# Mutating a nanobody against a bacterial protein kinase

The target is a serine/threonine protein kinase from Rhodopseudomonas sp.

Target sequence: MLAAGQARAQAIWTDWRGSKFGTRIEYPSDLFAIQPEPDAQDGRTFAAADGAQIAAYGVFNDVVDFESAIAATTEGDAYSQVTYRRRHSGWAVVSGIRPIDGRPSVFYERYFLDPRKDVYHVVVMTYPTEAKATYDPIVRRIAGSLDSSRYTR

Starting nanobody, numbered sequentially along the chain: QVQLVESGGGLVQAGGSLRLSCAASGRTFSILLYGWFRQAPGKERESVAAIRARDGDTHYADSVKGRFTISRDNSKNTVYLQMNSLKPEDTAVYYCAAGHHAGWDWPRLYHYWGQGTQVTVSS

Folding the sequences together gives this model.
Amino acid sequence: MLAAGQARAQAIWTDWRGSKFGTRIEYPSDLFAIQPEPDAQDGRTFAAADGAQIAAYGVFNDVVDFESAIAATTEGDAYSQVTYRRRHSGWAVVSGIRPIDGRPSVFYERYFLDPRKDVYHVVVMTYPTEAKATYDPIVRRIAGSLDSSRYTR
Amino acid sequence: QVQLVESGGGLVQAGGSLRLSCAASGRTFSILLYGWFRQAPGKERESVAAIRARDGDTHYADSVKGRFTISRDNSKNTVYLQMNSLKPEDTAVYYCAAGHHAGWDWPRLYHYWGQGTQVTVSS
Repeated sequence: MLAAGQARAQAIWTDWRGSKFGTRIEYPSDLFAIQPEPDAQDGRTFAAADGAQIAAYGVFNDVVDFESAIAATTEGDAYSQVTYRRRHSGWAVVSGIRPIDGRPSVFYERYFLDPRKDVYHVVVMTYPTEAKATYDPIVRRIAGSLDSSRYTR
Repeated sequence: QVQLVESGGGLVQAGGSLRLSCAASGRTFSILLYGWFRQAPGKERESVAAIRARDGDTHYADSVKGRFTISRDNSKNTVYLQMNSLKPEDTAVYYCAAGHHAGWDWPRLYHYWGQGTQVTVSS
């Protein structure tokens, strides 16, 4: 059994690929347990024991377009306080703080537009603010892995 | 900025029907998904049905397919859940939810929640 520091250094990173949209991420499977796939097969969730969660999914761009989805998140709401946003032509990041089950929590979302612009992919990560030291580097790596497996390579 | 108010719950005999309503008010233009969830005592909250605001596409939990119908009246900003052929295991508090994401049955993707309405199905 690994010590806590060695467990983070030896985290097992696993590739996940959605069948319907080709949404792809890497995640630390020794920390997050993959959850049952929903009937719609739009994506998947992954849950950690301390309440951290990953959701990764795809959307057809003609149903809810990429720009509208990002705009909806970045406007904030009564529960959310957006503290960081970054926008490029084919991807975006939005993050901040909101209460989840009565706990102050970080949300970190990355959006990726498929090269053909027919689908976009989203990864949404949430975790308690008291766990930021653990999850901040992990979620940056997960977010950076967001891609589309519909293309070779 | 969005408020959701459920109504239409109550006591009904097995085999009966109920129609739940969820009135949405406030800045609803950014809502991409409306959903119904339910929670029975001692159990985790589970998704029941969802409807996409832009195109009306729907999704149902396996346990309610063929019995429940979600619908939306755009002119009234109201979402409905028609529940037919009710069973005692449908007994729960039903929650309306709305969010800025297009994902289906993940509660954390929903940003706004109603206070819930009790549905009790007696045998």

Every structure and binding outcome described here comes from computation, not experiment.

## 1. F29Y

In the binder's CDR1, Phe29 rests against target Glu75. Does adding a hydroxyl to its ring help?

The mutation is predicted to be neutral, so the parent, the best design so far, stays unchanged. Tyr29 only grazes Glu75, which suggests that the original contact contributes little.

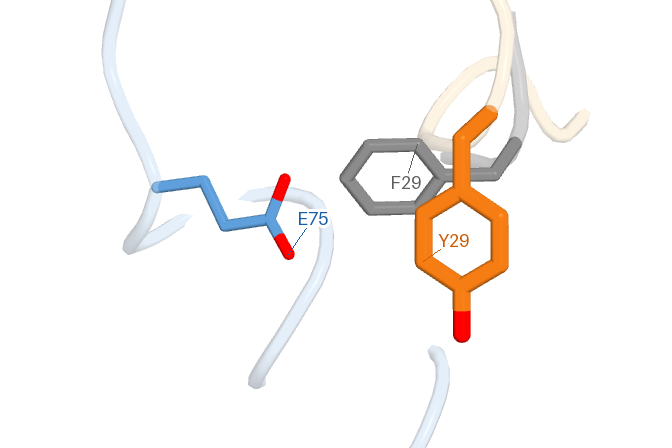
F29Y beside target Glu75, with the old side chain in gray, the new one in orange and the target residue in blue. Only one of the repeated predictions is pictured each time, with dashes for its possible hydrogen bonds; the text follows the consensus of the predictions, so the two can differ.

## 2. W106L/R108P

In CDR3, Trp106 covers target Pro38, Gly43, Arg44, Thr45, Ala55 and Tyr57. Binder Arg108 touches target Gln53 and Ile100 and hydrogen-bonds with Gly51, Arg98 and Thr126. What happens when both shrink?

The pair is predicted to be advantageous, and this mutant becomes the parent. Leu106 keeps target Pro38, Gly43, Arg44 and Tyr57, while Pro108 settles on Thr45, Gln53 and Ala55. Compact nonpolar residues may fit these strands better, and proline may stiffen the loop, but neither mutation can be credited alone.

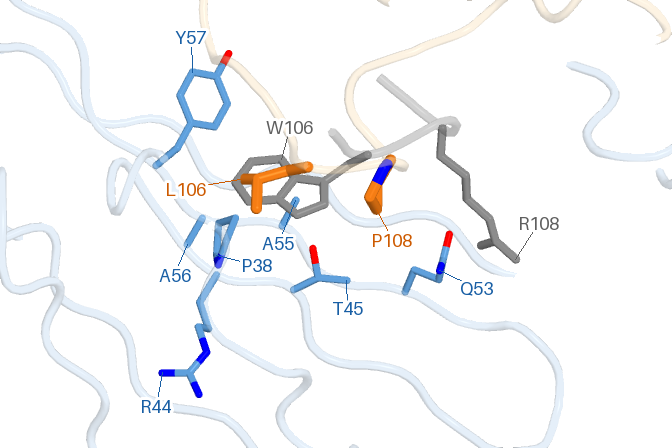
W106L/R108P among target Pro38, Arg44, Thr45, Gln53, Ala55 and Tyr57.

## 3. D55S

Asp55, in CDR2, only brushes target Val63. Can a serine at such a marginal position matter?

It is expected to enhance affinity and is carried forward into the new parent. Ser55 has no lasting contact with the target, so contacts do not explain the gain. One possibility is that losing a negative charge helps against a site with several acidic residues.

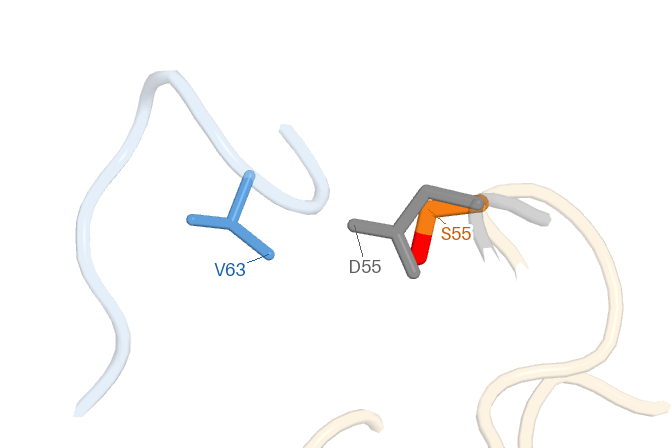
D55S near target Val63.

## 4. L106Y

Binder Leu106 now lies against target Pro38, Gly43 and Arg44. How does tyrosine fare in its place?

This mutant is computed to be strongly unfavorable. Tyr106 reaches target Tyr57 and hydrogen-bonds to Asp42 and the Gly43 backbone. However, binder Asp105 loses its bonds to the backbone of target Asp39 and Ala40, and binder His101 loses its packing against Tyr57. The ring probably makes its contacts by displacing its neighbors.

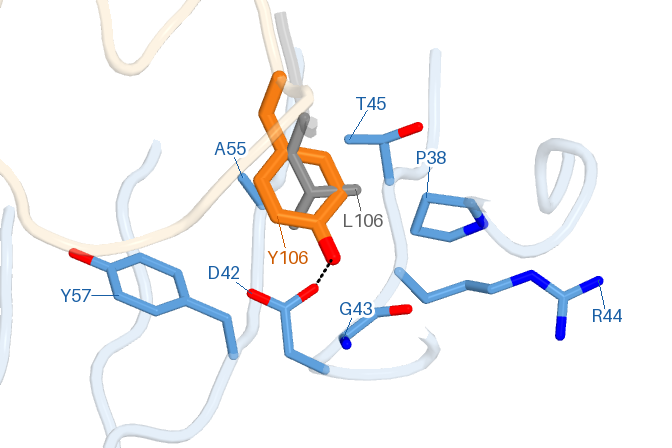
L106Y with target Pro38, Asp42, Gly43, Arg44 and Tyr57.

## 5. P108I

The binder's Pro108 sits on target Thr45, Gln53 and Ala55. What does a branched isoleucine do here?

The exchange is predicted to be tolerated, without displacing the parent. Ile108 keeps target Gln53 and trades the other partners for Val124 and Thr126. Proline's ring therefore seems dispensable if another modest aliphatic side chain takes over.

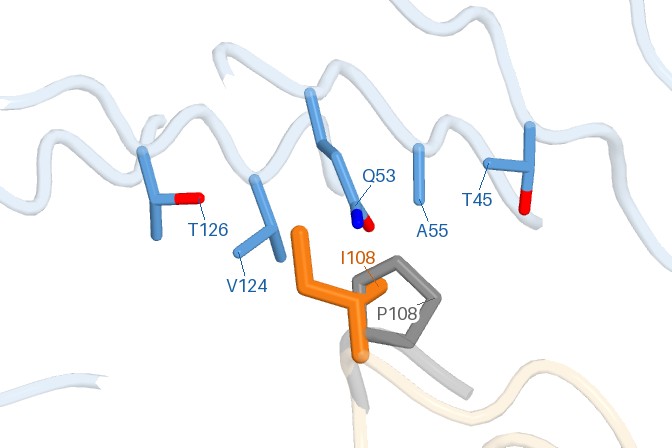
P108I with target Thr45, Gln53, Ala55, Val124 and Thr126.

## 6. L106D/Y112H

Binder Leu106 contacts target Pro38, Gly43 and Arg44, while Tyr112, late in CDR3, hydrogen-bonds to the backbone of target Asp77 and Ala78. What if they become aspartate and histidine?

Together the mutations are predicted to be severely damaging. The mutant cannot be placed reliably on the target, so its contacts are unknown. Burying a charge at 106 could be costly, and histidine may fall short of tyrosine's partners, but the two effects cannot be separated.

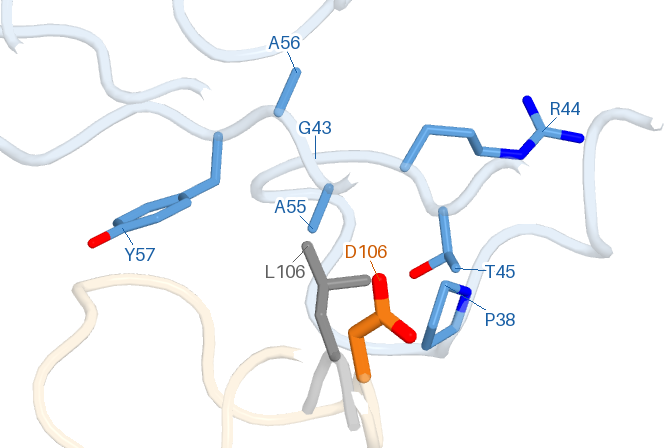
L106D, with the mutant laid onto the parent's pose, near target Pro38, Gly43, Arg44 and Tyr57.

## 7. R54A

Arg54, in CDR2, makes glancing contact with target Ser68. Does trimming it to alanine change anything?

Affinity is expected to stay about the same, and the parent is kept. Ala54 makes no steady contact, and the long, charged arginine apparently adds little at this edge.

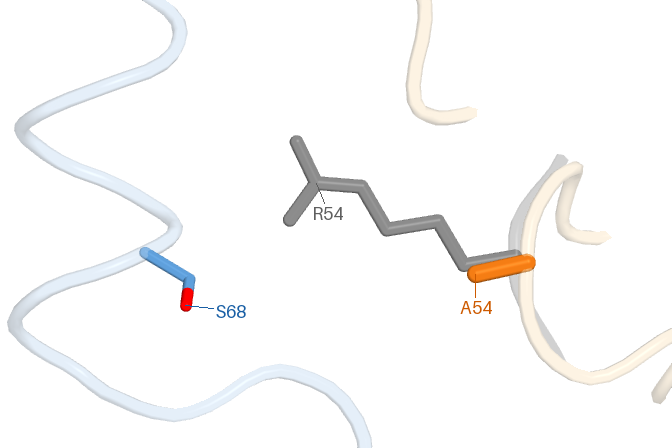
R54A near target Ser68.

## 8. P108Y

Binder Pro108 meets the target's strands at Thr45, Gln53 and Ala55. How does this spot receive an aromatic ring?

A large drop in affinity is predicted. Tyr108 keeps target Gln53 but leaves Thr45 and Ala55 for Ile100, and its backbone bonds to Arg98, much as the starting arginine's did. Since proline and isoleucine both fit, a longer side chain may push the loop into a poorer position.

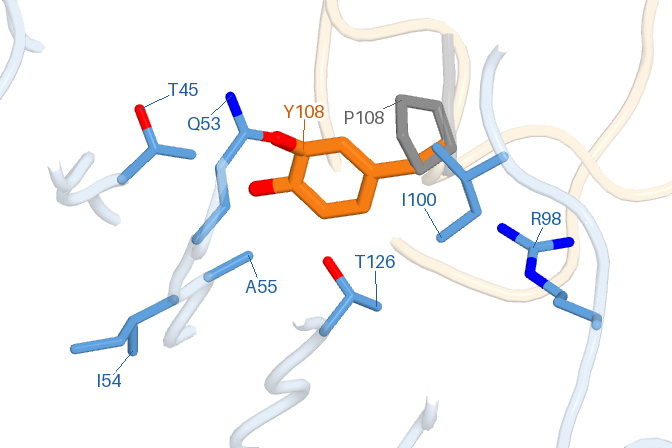
P108Y, with the parent laid onto the new pose, near target Thr45, Gln53, Ala55, Arg98 and Ile100.

## 9. Y112S

Binder Tyr112 hydrogen-bonds to the backbone of target Asp77 and Ala78. Can serine's hydroxyl do the same job?

The mutation is predicted to be deleterious. Ser112 has no stable target contact, most likely because the hydroxyl needs the length of the ring to reach that loop.

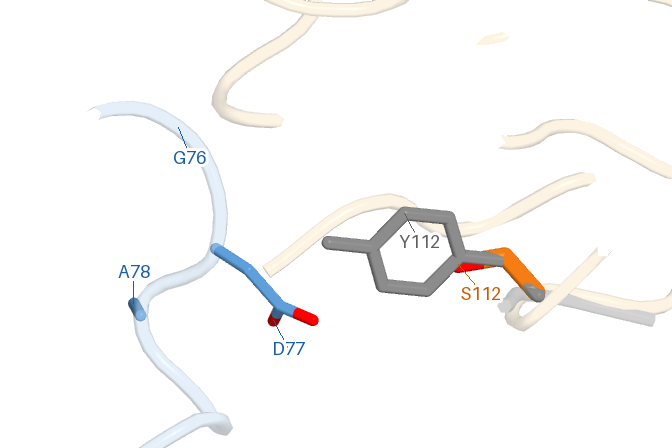
Y112S beside target Gly76, Asp77 and Ala78.

## 10. L106M

Where binder Leu106 meets target Pro38, Gly43 and Arg44, what is the effect of methionine?

It is computed to be neutral, so leucine stays. Met106 holds the same partners and adds target Tyr57. A flexible nonpolar chain can probably adapt to this space more easily than a rigid ring.

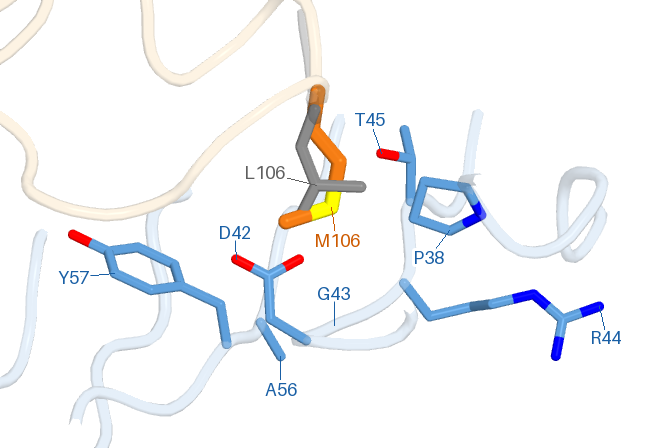
L106M with target Pro38, Gly43, Arg44 and Tyr57.

## 11. D105L

Asp105, in CDR3, touches target Pro38 and Ala40 and hydrogen-bonds to the backbone of Asp39 and Ala40. What follows when it becomes leucine?

The substitution is predicted to be tolerated, though it is not adopted. Leu105 merely skims target Pro38. Either the lost bonds are worth little, or removing a negative charge near target Asp39 offsets them. Their loss alone may therefore not explain the L106Y result.

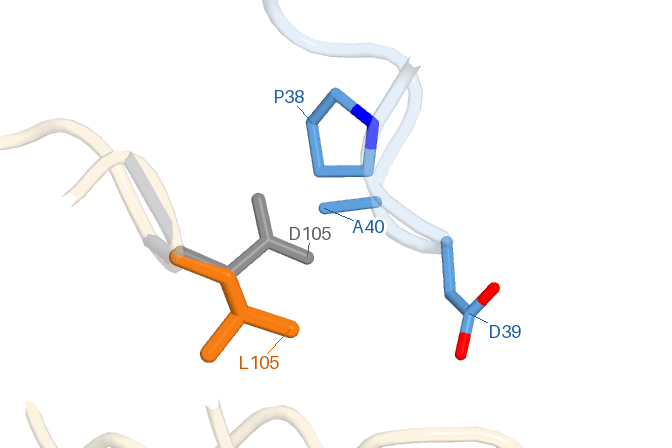
D105L beside target Pro38, Asp39 and Ala40.

## 12. G103R

Gly103, in CDR3, lies just within reach of target Asp42 and Tyr57. What does an arginine bring?

It is expected to reduce affinity sharply. Arg103 contacts both residues and forms a salt bridge with Asp42, but binder His59, Asp62 and Asp105 lose contacts with target Asp39 or Ala40. The loop may need glycine's small size or backbone freedom more than it needs a charge pair.

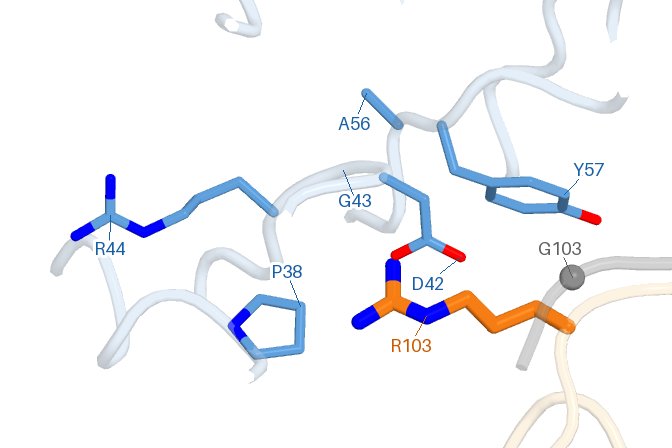
G103R with target Pro38, Asp42, Arg44 and Tyr57.

## 13. L106F/L109F

Binder Leu106 rests on target Pro38, Gly43 and Arg44, and binder Leu109 on target Tyr57. How do two phenylalanines compare?

The double mutant is computed to be unfavorable. Phe106 leaves target Pro38 and adds Asp42, Ala55 and Tyr57, while Phe109 moves to Ala55 and Val124. The binder also loses contacts with target Asp39 and Ala40. Crowding is plausible, although either ring could be responsible.

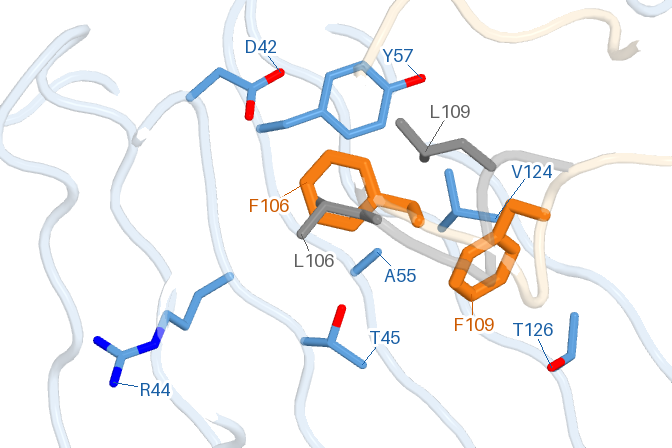
L106F/L109F among target Asp42, Arg44, Ala55, Tyr57 and Val124.

## 14. A102S

Ala102, in CDR3, nestles against target Val59 and Val64. How does this hydrophobic patch respond to a hydroxyl?

Little change in affinity is predicted, and the parent stands. Ser102 touches both valines, suggesting that a little polarity is acceptable in a side chain this small.

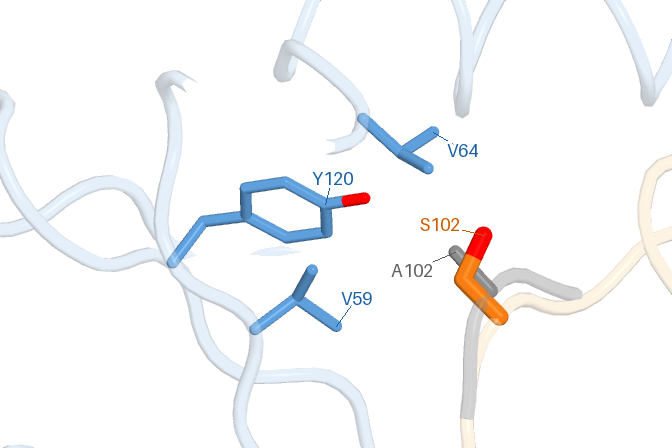
A102S with target Val59, Val64 and Tyr120.

## 15. H59M/H101N

His59, in CDR2, contacts target Ala40. His101, in CDR3, leans on target Tyr57 and hydrogen-bonds to it and to Glu109. Can methionine and asparagine stand in for them?

The combination is predicted to be highly deleterious. Met59 scarcely reaches Ala40. Asn101 keeps both hydrogen bonds and adds one to target Tyr111, yet no longer packs against Tyr57. The histidine ring may offer something that hydrogen bonds cannot replace, though the change at 59 could also account for the loss.

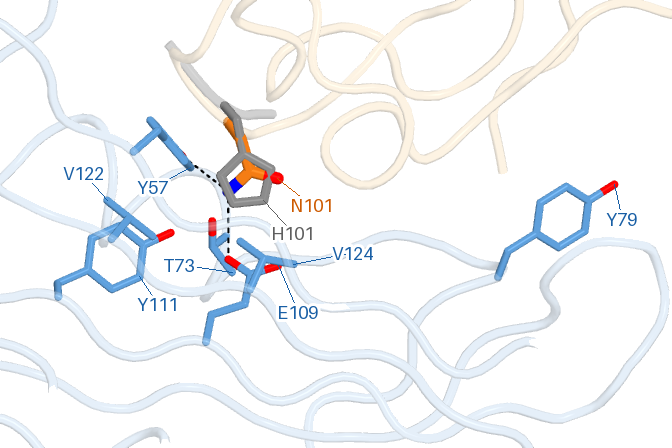
H101N with target Tyr57, Tyr79, Glu109 and Tyr111.

## 16. S30D/G103Y

Ser30, in CDR1, lightly touches target Ala72, Glu75 and Gly76, as binder Gly103 does target Asp42 and Tyr57. What comes of putting aspartate and tyrosine there?

This mutant is computed to be very unfavorable, and no dependable binding pose emerges. Bulk at 103 is a likely cause given G103R, but repulsion between binder Asp30 and target Glu75 may contribute.

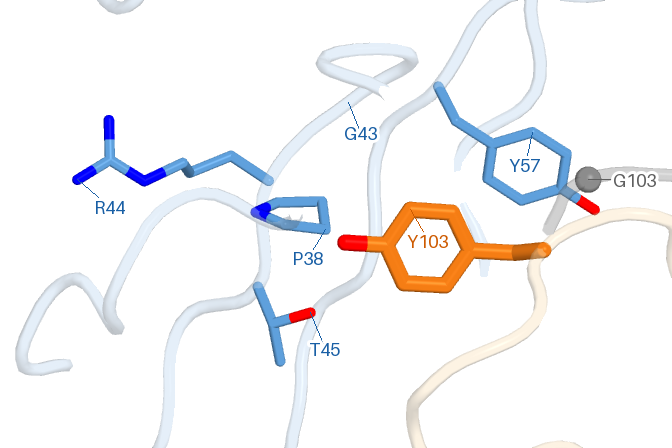
G103Y with target Pro38, Gly43, Arg44, Thr45 and Tyr57.

## The final design and what the target wants

The best design carries D55S/W106L/R108P. It is predicted to bind far better than the starting nanobody, and its interface is modelled with confidence.

Final sequence: QVQLVESGGGLVQAGGSLRLSCAASGRTFSILLYGWFRQAPGKERESVAAIRARSGDTHYADSVKGRFTISRDNSKNTVYLQMNSLKPEDTAVYYCAAGHHAGWDLPPLYHYWGQGTQVTVSS

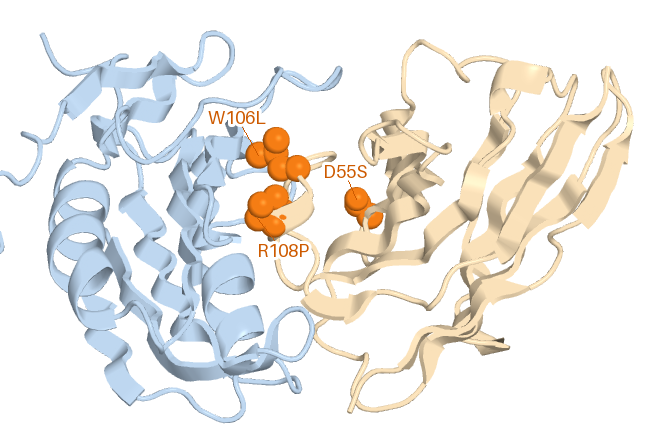
The final complex, with the target in pale blue, the binder in pale orange and the side chains changed by D55S/W106L/R108P as orange spheres.

CDR3 carries most of the modelled interface. His101 engages target Tyr57 and Glu109, Ala102 meets target Val59 and Val64, and Leu109 also rests on Tyr57. Trp104 and Asp105 line the target loop from Pro38 to Asp42.

The predictions favor aliphatic side chains against the target's strands: leucine or methionine at binder position 106, and proline or isoleucine at 108. They also favor glycine at 103, tyrosine at 112 to reach the backbone of target Asp77 and Ala78, and serine over aspartate at 55. Alanine and serine both suit 102, and positions 29, 54 and 105 accept the substitutions tried.

They argue against bulk at 103, tyrosine at 106 or 108, and shortening 112 to serine. Aspartate at 106, phenylalanines at 106 and 109, and replacement of His59 and His101 also look risky, though that evidence comes only from double mutants. On this target, a new hydrogen bond or salt bridge is not predicted to pay off when the surrounding fit is disturbed.